Nanobody substitutions against a tetratricopeptide repeat protein

Our target was a tetratricopeptide repeat protein from Hyphomicrobiales: MMMDIVADVLLMLSSFALRTQFLEKATFYSRVGVALYPEDVRLREIYAYALLVDGKIAEAKDALESITSNSRNVAFLRMKILLQLSPPSGERQNAIKIYLRKEYV

Here is the starting nanobody, numbered sequentially like the target: QVQLVESGGGLVQPGGSLRLSCVASGFTFSLVFMNWFRQAPGKEREFVAGVGGIRSRAYYADSVKGRFTVSRDDAKNTVYLQMNSLKPEDTGVYYCKRPASSGAPSLWGQGTQVTVSS

Structure prediction before any mutation:
């Protein structure tokens, strides 16, 4: 049974690649992780984060759209993406409010 | 040239079933994650279900899990959404989306209307 172990390994490789700033490897490992284990929220979060750090803002935004949980990590990532986009909007202000409320799972 | 076309929407009674199709053209489908979203009147688009290219693994929003099934047929460049046990709250326009990836921008279909009403 390799399913849970493989997901954990891909998460570790993604995290390690991020800490050592190998951004292309970080996005590769996490993308493979999401493709193999689409229900694993940890892999989707680290994929969106890796894309954001790599400057792939549109891809990071799209990666977050399929996450239905309201974790602090997801709220932070959505806030960061909107802060890097064009002029302020109601959507941007709402994202900031959600992050600041600490209503996370 | 690059496009997604949804079909299969319609009017159905609560408890009924519909099968949506999303036909892709102009790009290689087999390794691409494909998502279904929906938008009810006056609400934001929300994720419904998705299917990945590797092993065709599927993922669902909690509100549709157990009732909806997403699948893909790579030979036909088509993604399906089988919707069973439909409820009035499933009413909305259903969209197929290819997420932005590897330099390719995101791509939305035009949508197909699903109405669940007595």
């Amino acid at each position: 049974m390799m399913m849970d172990i493989v997901a954990d390994v891909l998460l570790m490789l993604s995290s390690f690649a991020l800490r050592t700033q190998f951004l292309e490897k970080a996005t590769f490992y996490s993308r493979v992780g999401v493709a193999l284990y689409p229900e694993d929220v940890r892999l989707r979060e680290i994929y969106a984060y890796a894309l954001l750090v790599d400057g792939k803002i549109a891809e990071a935004k799209d990666a977050l759209e399929s996450i239905t949980s309201n974790s602090r990590n997801v709220a932070f990532l959505r806030m960061k993406i909107l802060l890097q986009l064009s002029p302020p909007s109601g959507e941007r202000q709402n994202a900031i409010k959600i992050y600041l409320r600490k209503e996370y799972v | 040239q690059v496009q997604l076309v949804e079909s299969g929407g319609g009017l159905v009674q609560p408890g009924g079933s519909l099968r949506l199709s999303c036909v892709a053209s102009g790009f290689t489908f087999s390794l691409v994650f494909m998502n279904w979203f929906r938008q009810a009147p006056g609400k934001e688009r929300e994720f419904v279900a998705g299917v990945g290219g590797i092993r065709s693994r599927a993922y669902y929003a909690d509100s549709v899990k157990g009732r909806f099934t997403v699948s893909r047929d790579d030979a036909k460049n088509t993604v399906y959404l089988q919707m069973n046990s439909l409820k009035p709250e499933d009413t909305g326009v259903y969209y197929c989306k290819r997420p932005a990836s590897s330099g390719a921008p995101s791509l939305w279909g035009q949508g197909t209307q699903v109405t669940v009403s007595s």

Every structure and binding outcome that follows was computed, not measured.

We began with A100K, in the binder's CDR3, which was predicted to weaken binding greatly. The alanine had rested against target E59, with its backbone hydrogen-bonded to target D62. A lysine might seem at home beside those acids, but this variant could not be placed reliably on the target, perhaps because the long side chain lacked room.

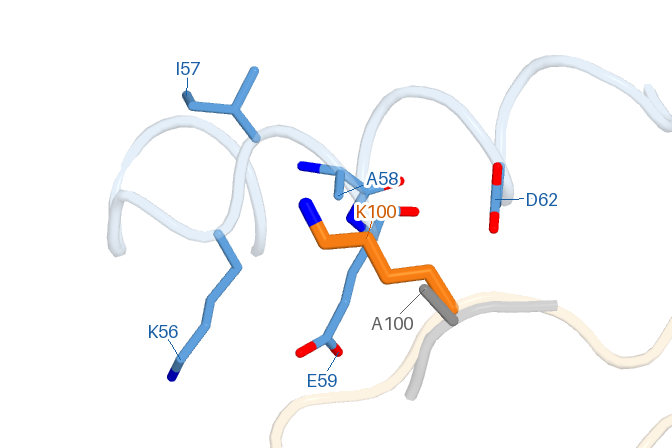
A100K is overlaid on the earlier pose near target A58, E59 and D62, with the old side chain gray, the new one orange and target residues blue. Throughout, dashed lines are the polar contacts of just the one model drawn; the text counts only contacts that most of the models share.

Next came F33Y, in CDR1, and it was expected to enhance affinity. Phenylalanine had touched target P38. Tyrosine instead lay against target V34 and R44 and hydrogen-bonded to the backbone of target D62, while binder G103 gained a backbone hydrogen bond to target E59. The hydroxyl probably gave the ring a polar anchor. This substitution was carried forward.

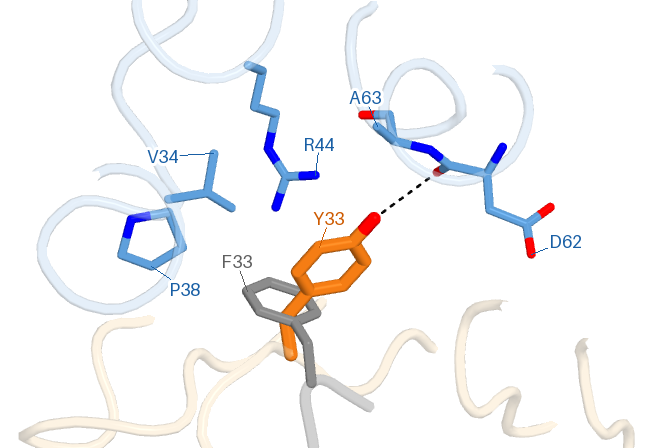
F33Y is shown with target V34, P38, R44 and D62.

Y59I/S102N/G103L, spanning CDR2 and CDR3, was predicted to be very harmful. Binder Y59 had contacted target P38, E39, R44 and S66, and the backbones of binder S102 and G103 had held target E59. No trustworthy arrangement emerged afterward, and with three simultaneous substitutions we cannot assign the blame.

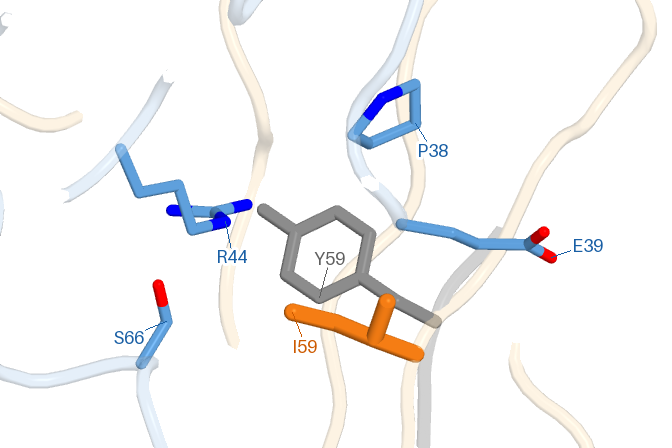
Y59I is shown with target P38, E39, R44 and S66.

The CDR3 substitution S101Y was predicted to strengthen binding. Serine had only grazed target R31, Y47 and E59, whereas tyrosine settled against R31. An aromatic ring offers arginine a broad face to lie on, which plausibly explains the gain. Y101 joined Y33 in the best design so far.

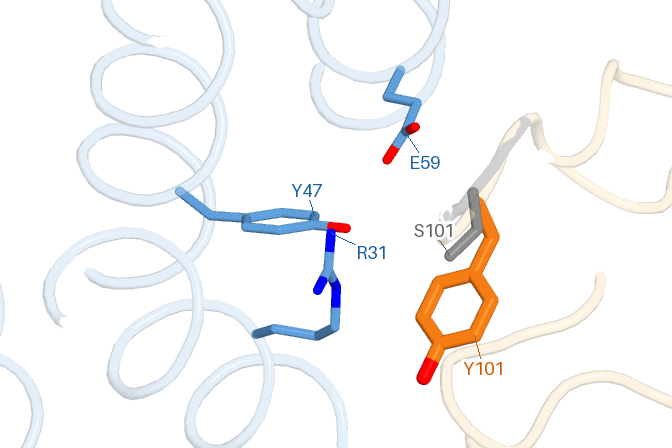
S101Y appears beside target R31, Y47 and E59.

G53E/R55L/A104L was expected to help. In CDR2, glutamate formed a salt bridge to target R31 where glycine had had no lasting partner. Binder R55 had touched target Y37 and hydrogen-bonded to the backbone of target L36, and leucine now made a hydrophobic contact with L36. Position 104, in CDR3, had no steady contact either way, and binder Y33 shifted from target V34 and R44 to R31. All three substitutions were kept, and the credit belongs to the set.

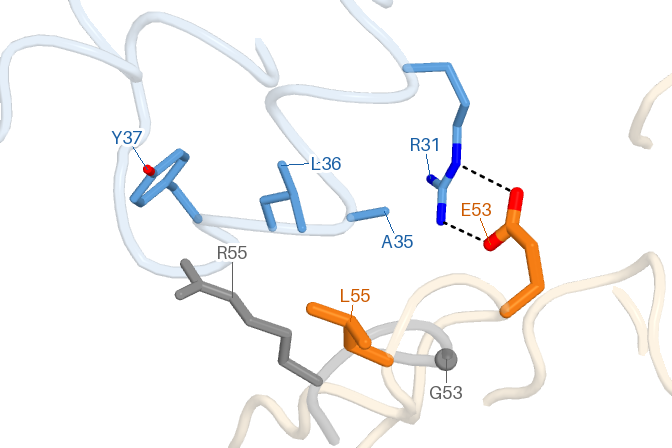
R55L and G53E are shown with target R31, A35, L36 and Y37.

With G52T/E53S/S102T, predicted affinity stayed about the same. In CDR2, threonine 52 reached target A35 and P38 and hydrogen-bonded to the A35 backbone, where glycine had merely brushed target R31. Serine 53 gave up the salt bridge, while threonine 102 kept its backbone bond and added contact with R31. Gains and losses may have cancelled, and the variant was set aside.

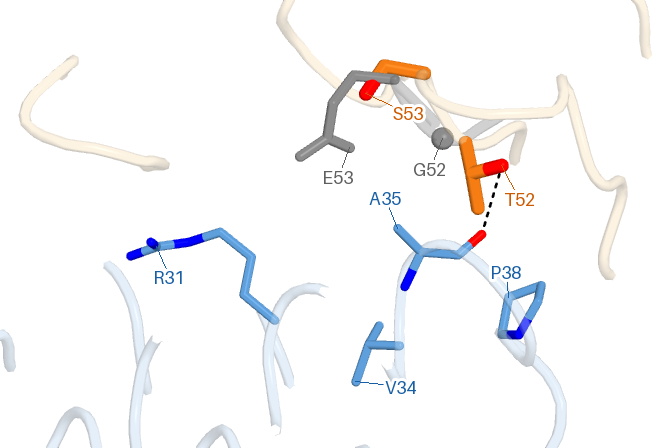
G52T and E53S appear with target R31, V34, A35 and P38.

Back in CDR3, A100R was expected to reduce affinity sharply. Alanine had sat against target A58 and E59, and with arginine no dependable complex could be modelled. Recall that lysine behaved the same way. Here, fit apparently mattered more than complementary charge.

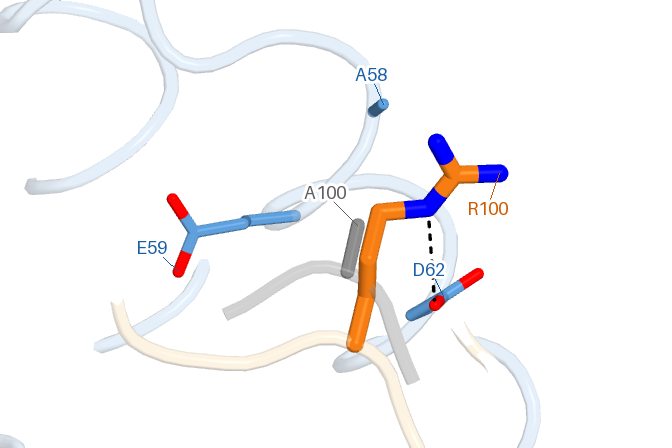
A100R is shown with target A58, E59 and D62.

S106H, further along CDR3, was predicted to weaken binding greatly. Serine had scarcely reached target D62, while histidine pressed against it and made a hydrogen bond. However, binder P99 lost its own contact with D62, and binder L55 left target L36. The new bond may have come at the cost of the wider fit.

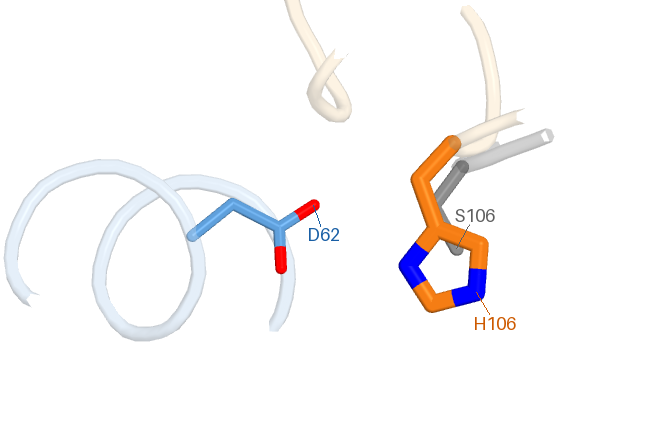
S106H appears beside target D62.

E53S alone, in CDR2, was predicted to be harmless, though no improvement. The salt bridge to target R31 gave way to a bond between binder and target backbones at A35. Binder Y33 moved back to target V34 and R44, while the binder's I54 and P99 lost contacts. So the salt bridge appeared replaceable, although the best design so far retained glutamate.

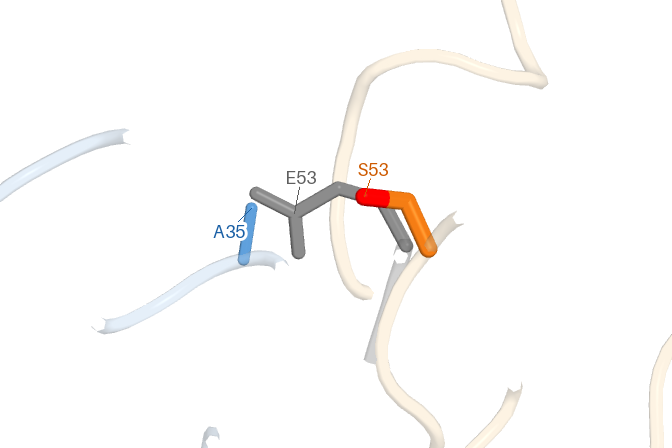
E53S is shown near target A35, with the old binder overlaid on the new pose.

S102D, in CDR3, was expected neither to help nor to hurt. Aspartate preserved serine's hydrogen bond to target E59, although binder Y101 lost contact with target R31. That bond came from the backbone, which probably explains why even an acid was tolerated there. Serine stayed.

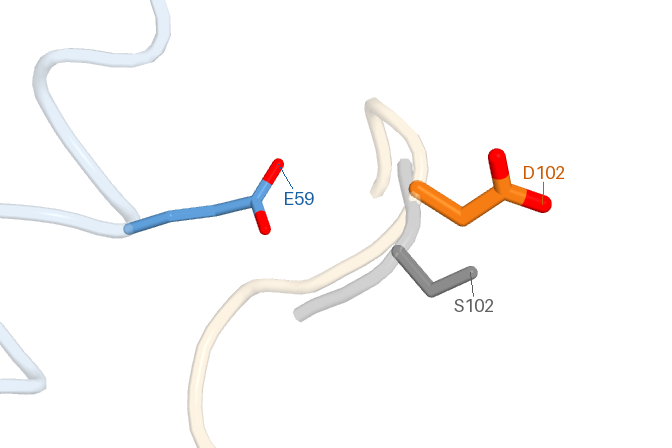
S102D appears beside target E59.

In CDR1, Y33A was expected to hurt badly. Tyrosine had leaned on target R31, which alanine could hardly reach, and binder I54 also came away from target A35. Removing the ring probably left a gap that a methyl group could not fill.

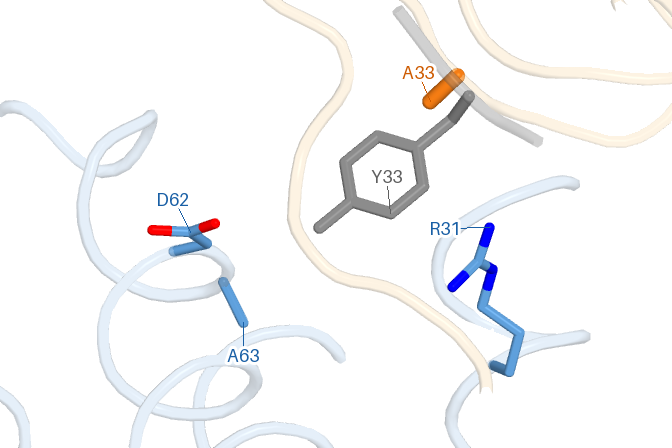
Y33A is shown with target R31, D62 and A63.

A58N, in the binder's CDR2, was predicted to be very harmful. Both residues only skimmed target P38, so direct contacts do not explain this. Elsewhere, binder S56 and R57 took up target A35, binder I54 and L55 lost target A35 and L36 respectively, and binder G103 lost its bond to target E59. The loop may have been reseated unfavorably.

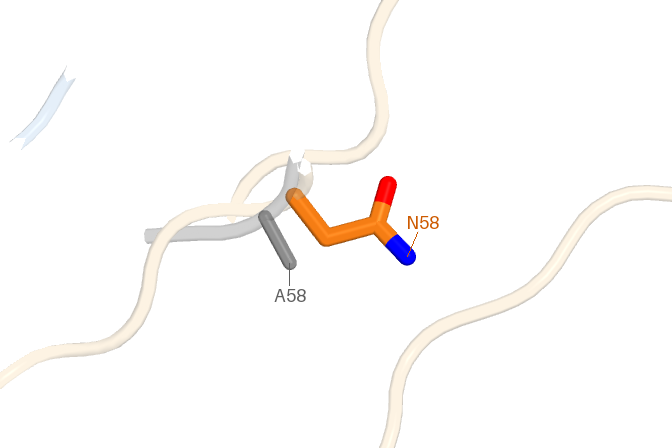
Binder A58N is shown with no target residue near enough to draw.

For E53F/Y59P/S106G, across CDR2 and CDR3, the prediction was much weaker binding. The original residues had supplied the salt bridge to target R31, a ring against target P38 and S66, and a glancing touch on target D62. The variant had no credible docked position. Proline can disrupt a strand, but no single substitution was isolated here.

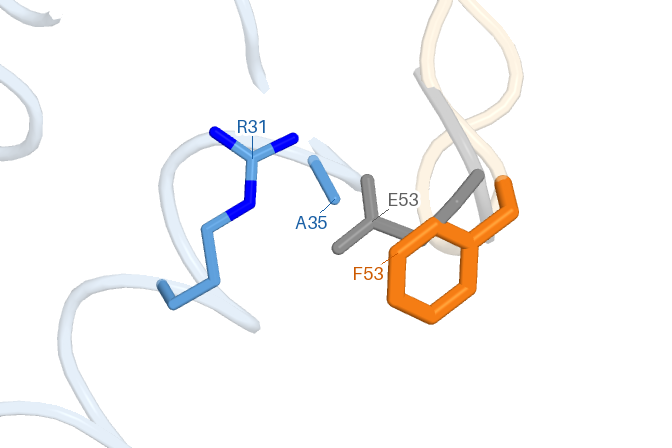
E53F is overlaid on the earlier pose near target R31 and A35.

Y33R, in CDR1, was expected to reduce affinity. It replaced the ring against target R31 with a positive charge close to target R44. Binder N35 and K97 gained contacts with target E65, but these apparently could not offset the likely repulsion and the missing ring.

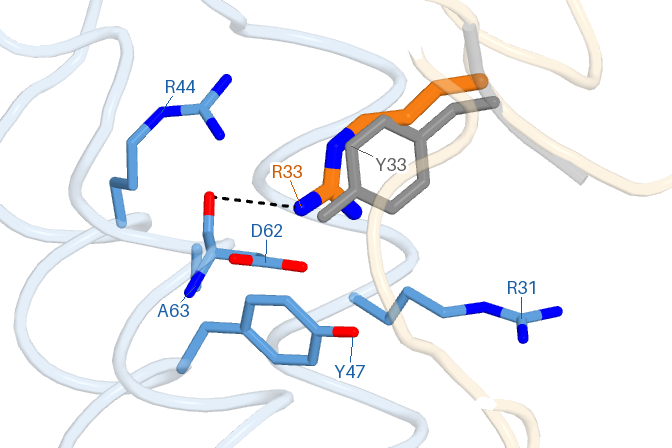
Y33R appears among target R31, R44, Y47 and D62.

The CDR2 substitution G52N was predicted to weaken binding substantially. Unlike glycine, asparagine touched target A35 and hydrogen-bonded to its backbone. Yet binder Y33 and Y101 both left target R31, and binder G103 released target E59. Threonine had been tolerated here in combination, so the trouble may have been asparagine's particular shape, or its neighbors, more than any need for glycine.

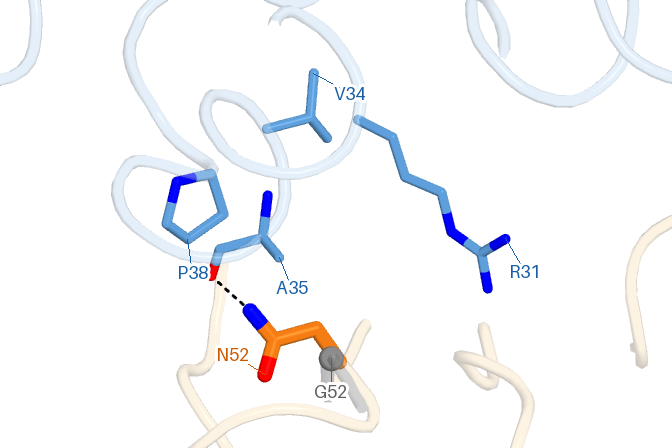
G52N is shown with target R31, V34, A35 and P38.

A100I, in CDR3, was expected to hurt severely. Isoleucine kept alanine's contacts and added packing against target D62. However, the binder's Y33 and Y101 lost target R31, and its S102 lost the bond to target E59, despite new contacts in CDR2. Together with lysine and arginine, this suggests that position 100 had little room for bulk, charged or not.

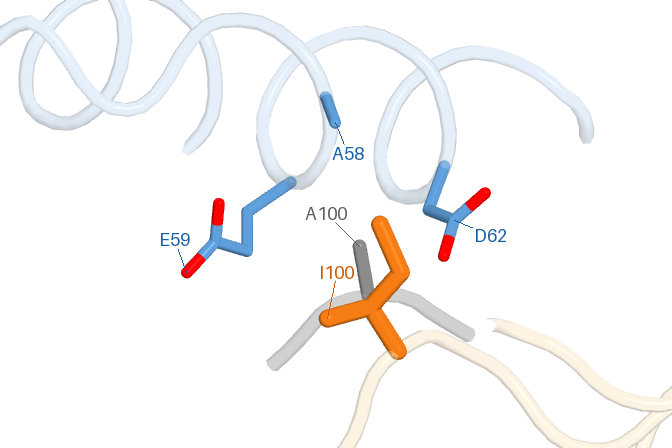
A100I appears with target A58, E59 and D62.

L55I, in CDR2, was predicted to leave binding essentially unchanged. Isoleucine still met target L36 and picked up target A35 as binder I54 let it go. Either aliphatic side chain seemed to suit this hydrophobic patch, and leucine was retained.

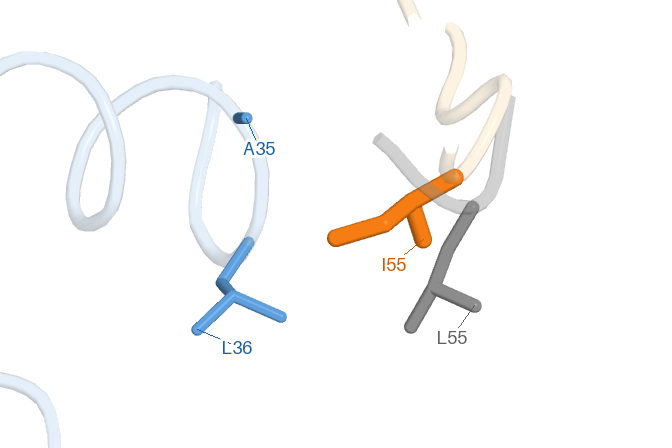
L55I is shown with target A35 and L36.

G103K, in CDR3, was expected to reduce affinity greatly. Glycine's backbone had bonded to target E59, but lysine found no stable partner despite that nearby acid, and binder L55 lost target L36. Glycine may have allowed a backbone shape that lysine could not easily adopt.

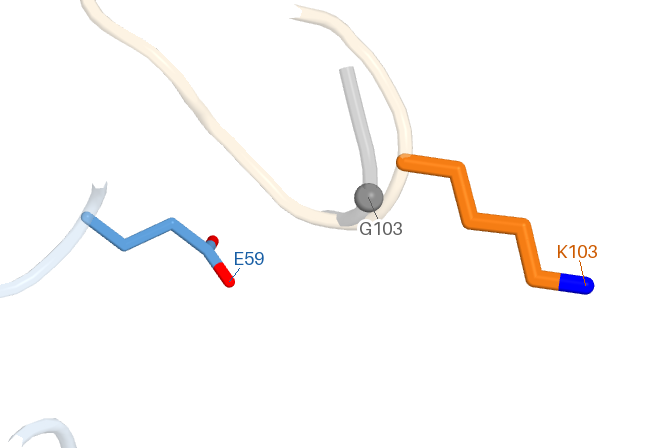
G103K appears beside target E59.

The best design overall therefore carried F33Y/G53E/R55L/S101Y/A104L. It was predicted to bind far more strongly than the start, with a confidently modelled interface. Here is its sequence: QVQLVESGGGLVQPGGSLRLSCVASGFTFSLVYMNWFRQAPGKEREFVAGVGEILSRAYYADSVKGRFTVSRDDAKNTVYLQMNSLKPEDTGVYYCKRPAYSGLPSLWGQGTQVTVSS

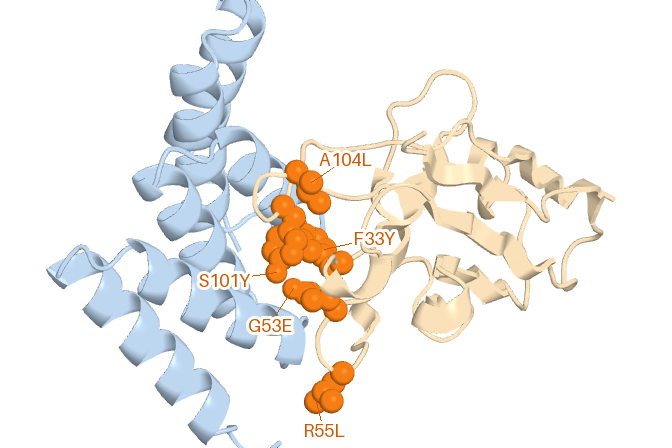
The final complex shows the target in pale blue and the binder in pale orange, with side chains that differ from the start as orange spheres.

So what does this target want from a binder? The predictions favor tyrosines at binder positions 33 and 101, around target R31, and each helped as a single substitution. Binder E53 added a salt bridge there, though serine did about as well. They also favor aliphatic side chains at binder 54 and 55 against target V32, A35 and L36, with binder R57 and Y59 covering target P38.

Along the target's acidic stretch, the predictions favor a small alanine at binder 100 and glycine at 103, with backbone hydrogen bonds from 100, 102 and 103 holding target D62 and E59. Binder K97 paired with target D62 and E65, and framework F37, F47 and K65 met target E65, S66 and E39 respectively, though none of these was varied.

The predictions argue against bulk at binder 100, alanine or arginine at 33, lysine at 103, asparagine at 52 or 58, and histidine at 106. Above all, they favor preserving the whole fit, since a new local contact often came with losses elsewhere and weaker predicted binding.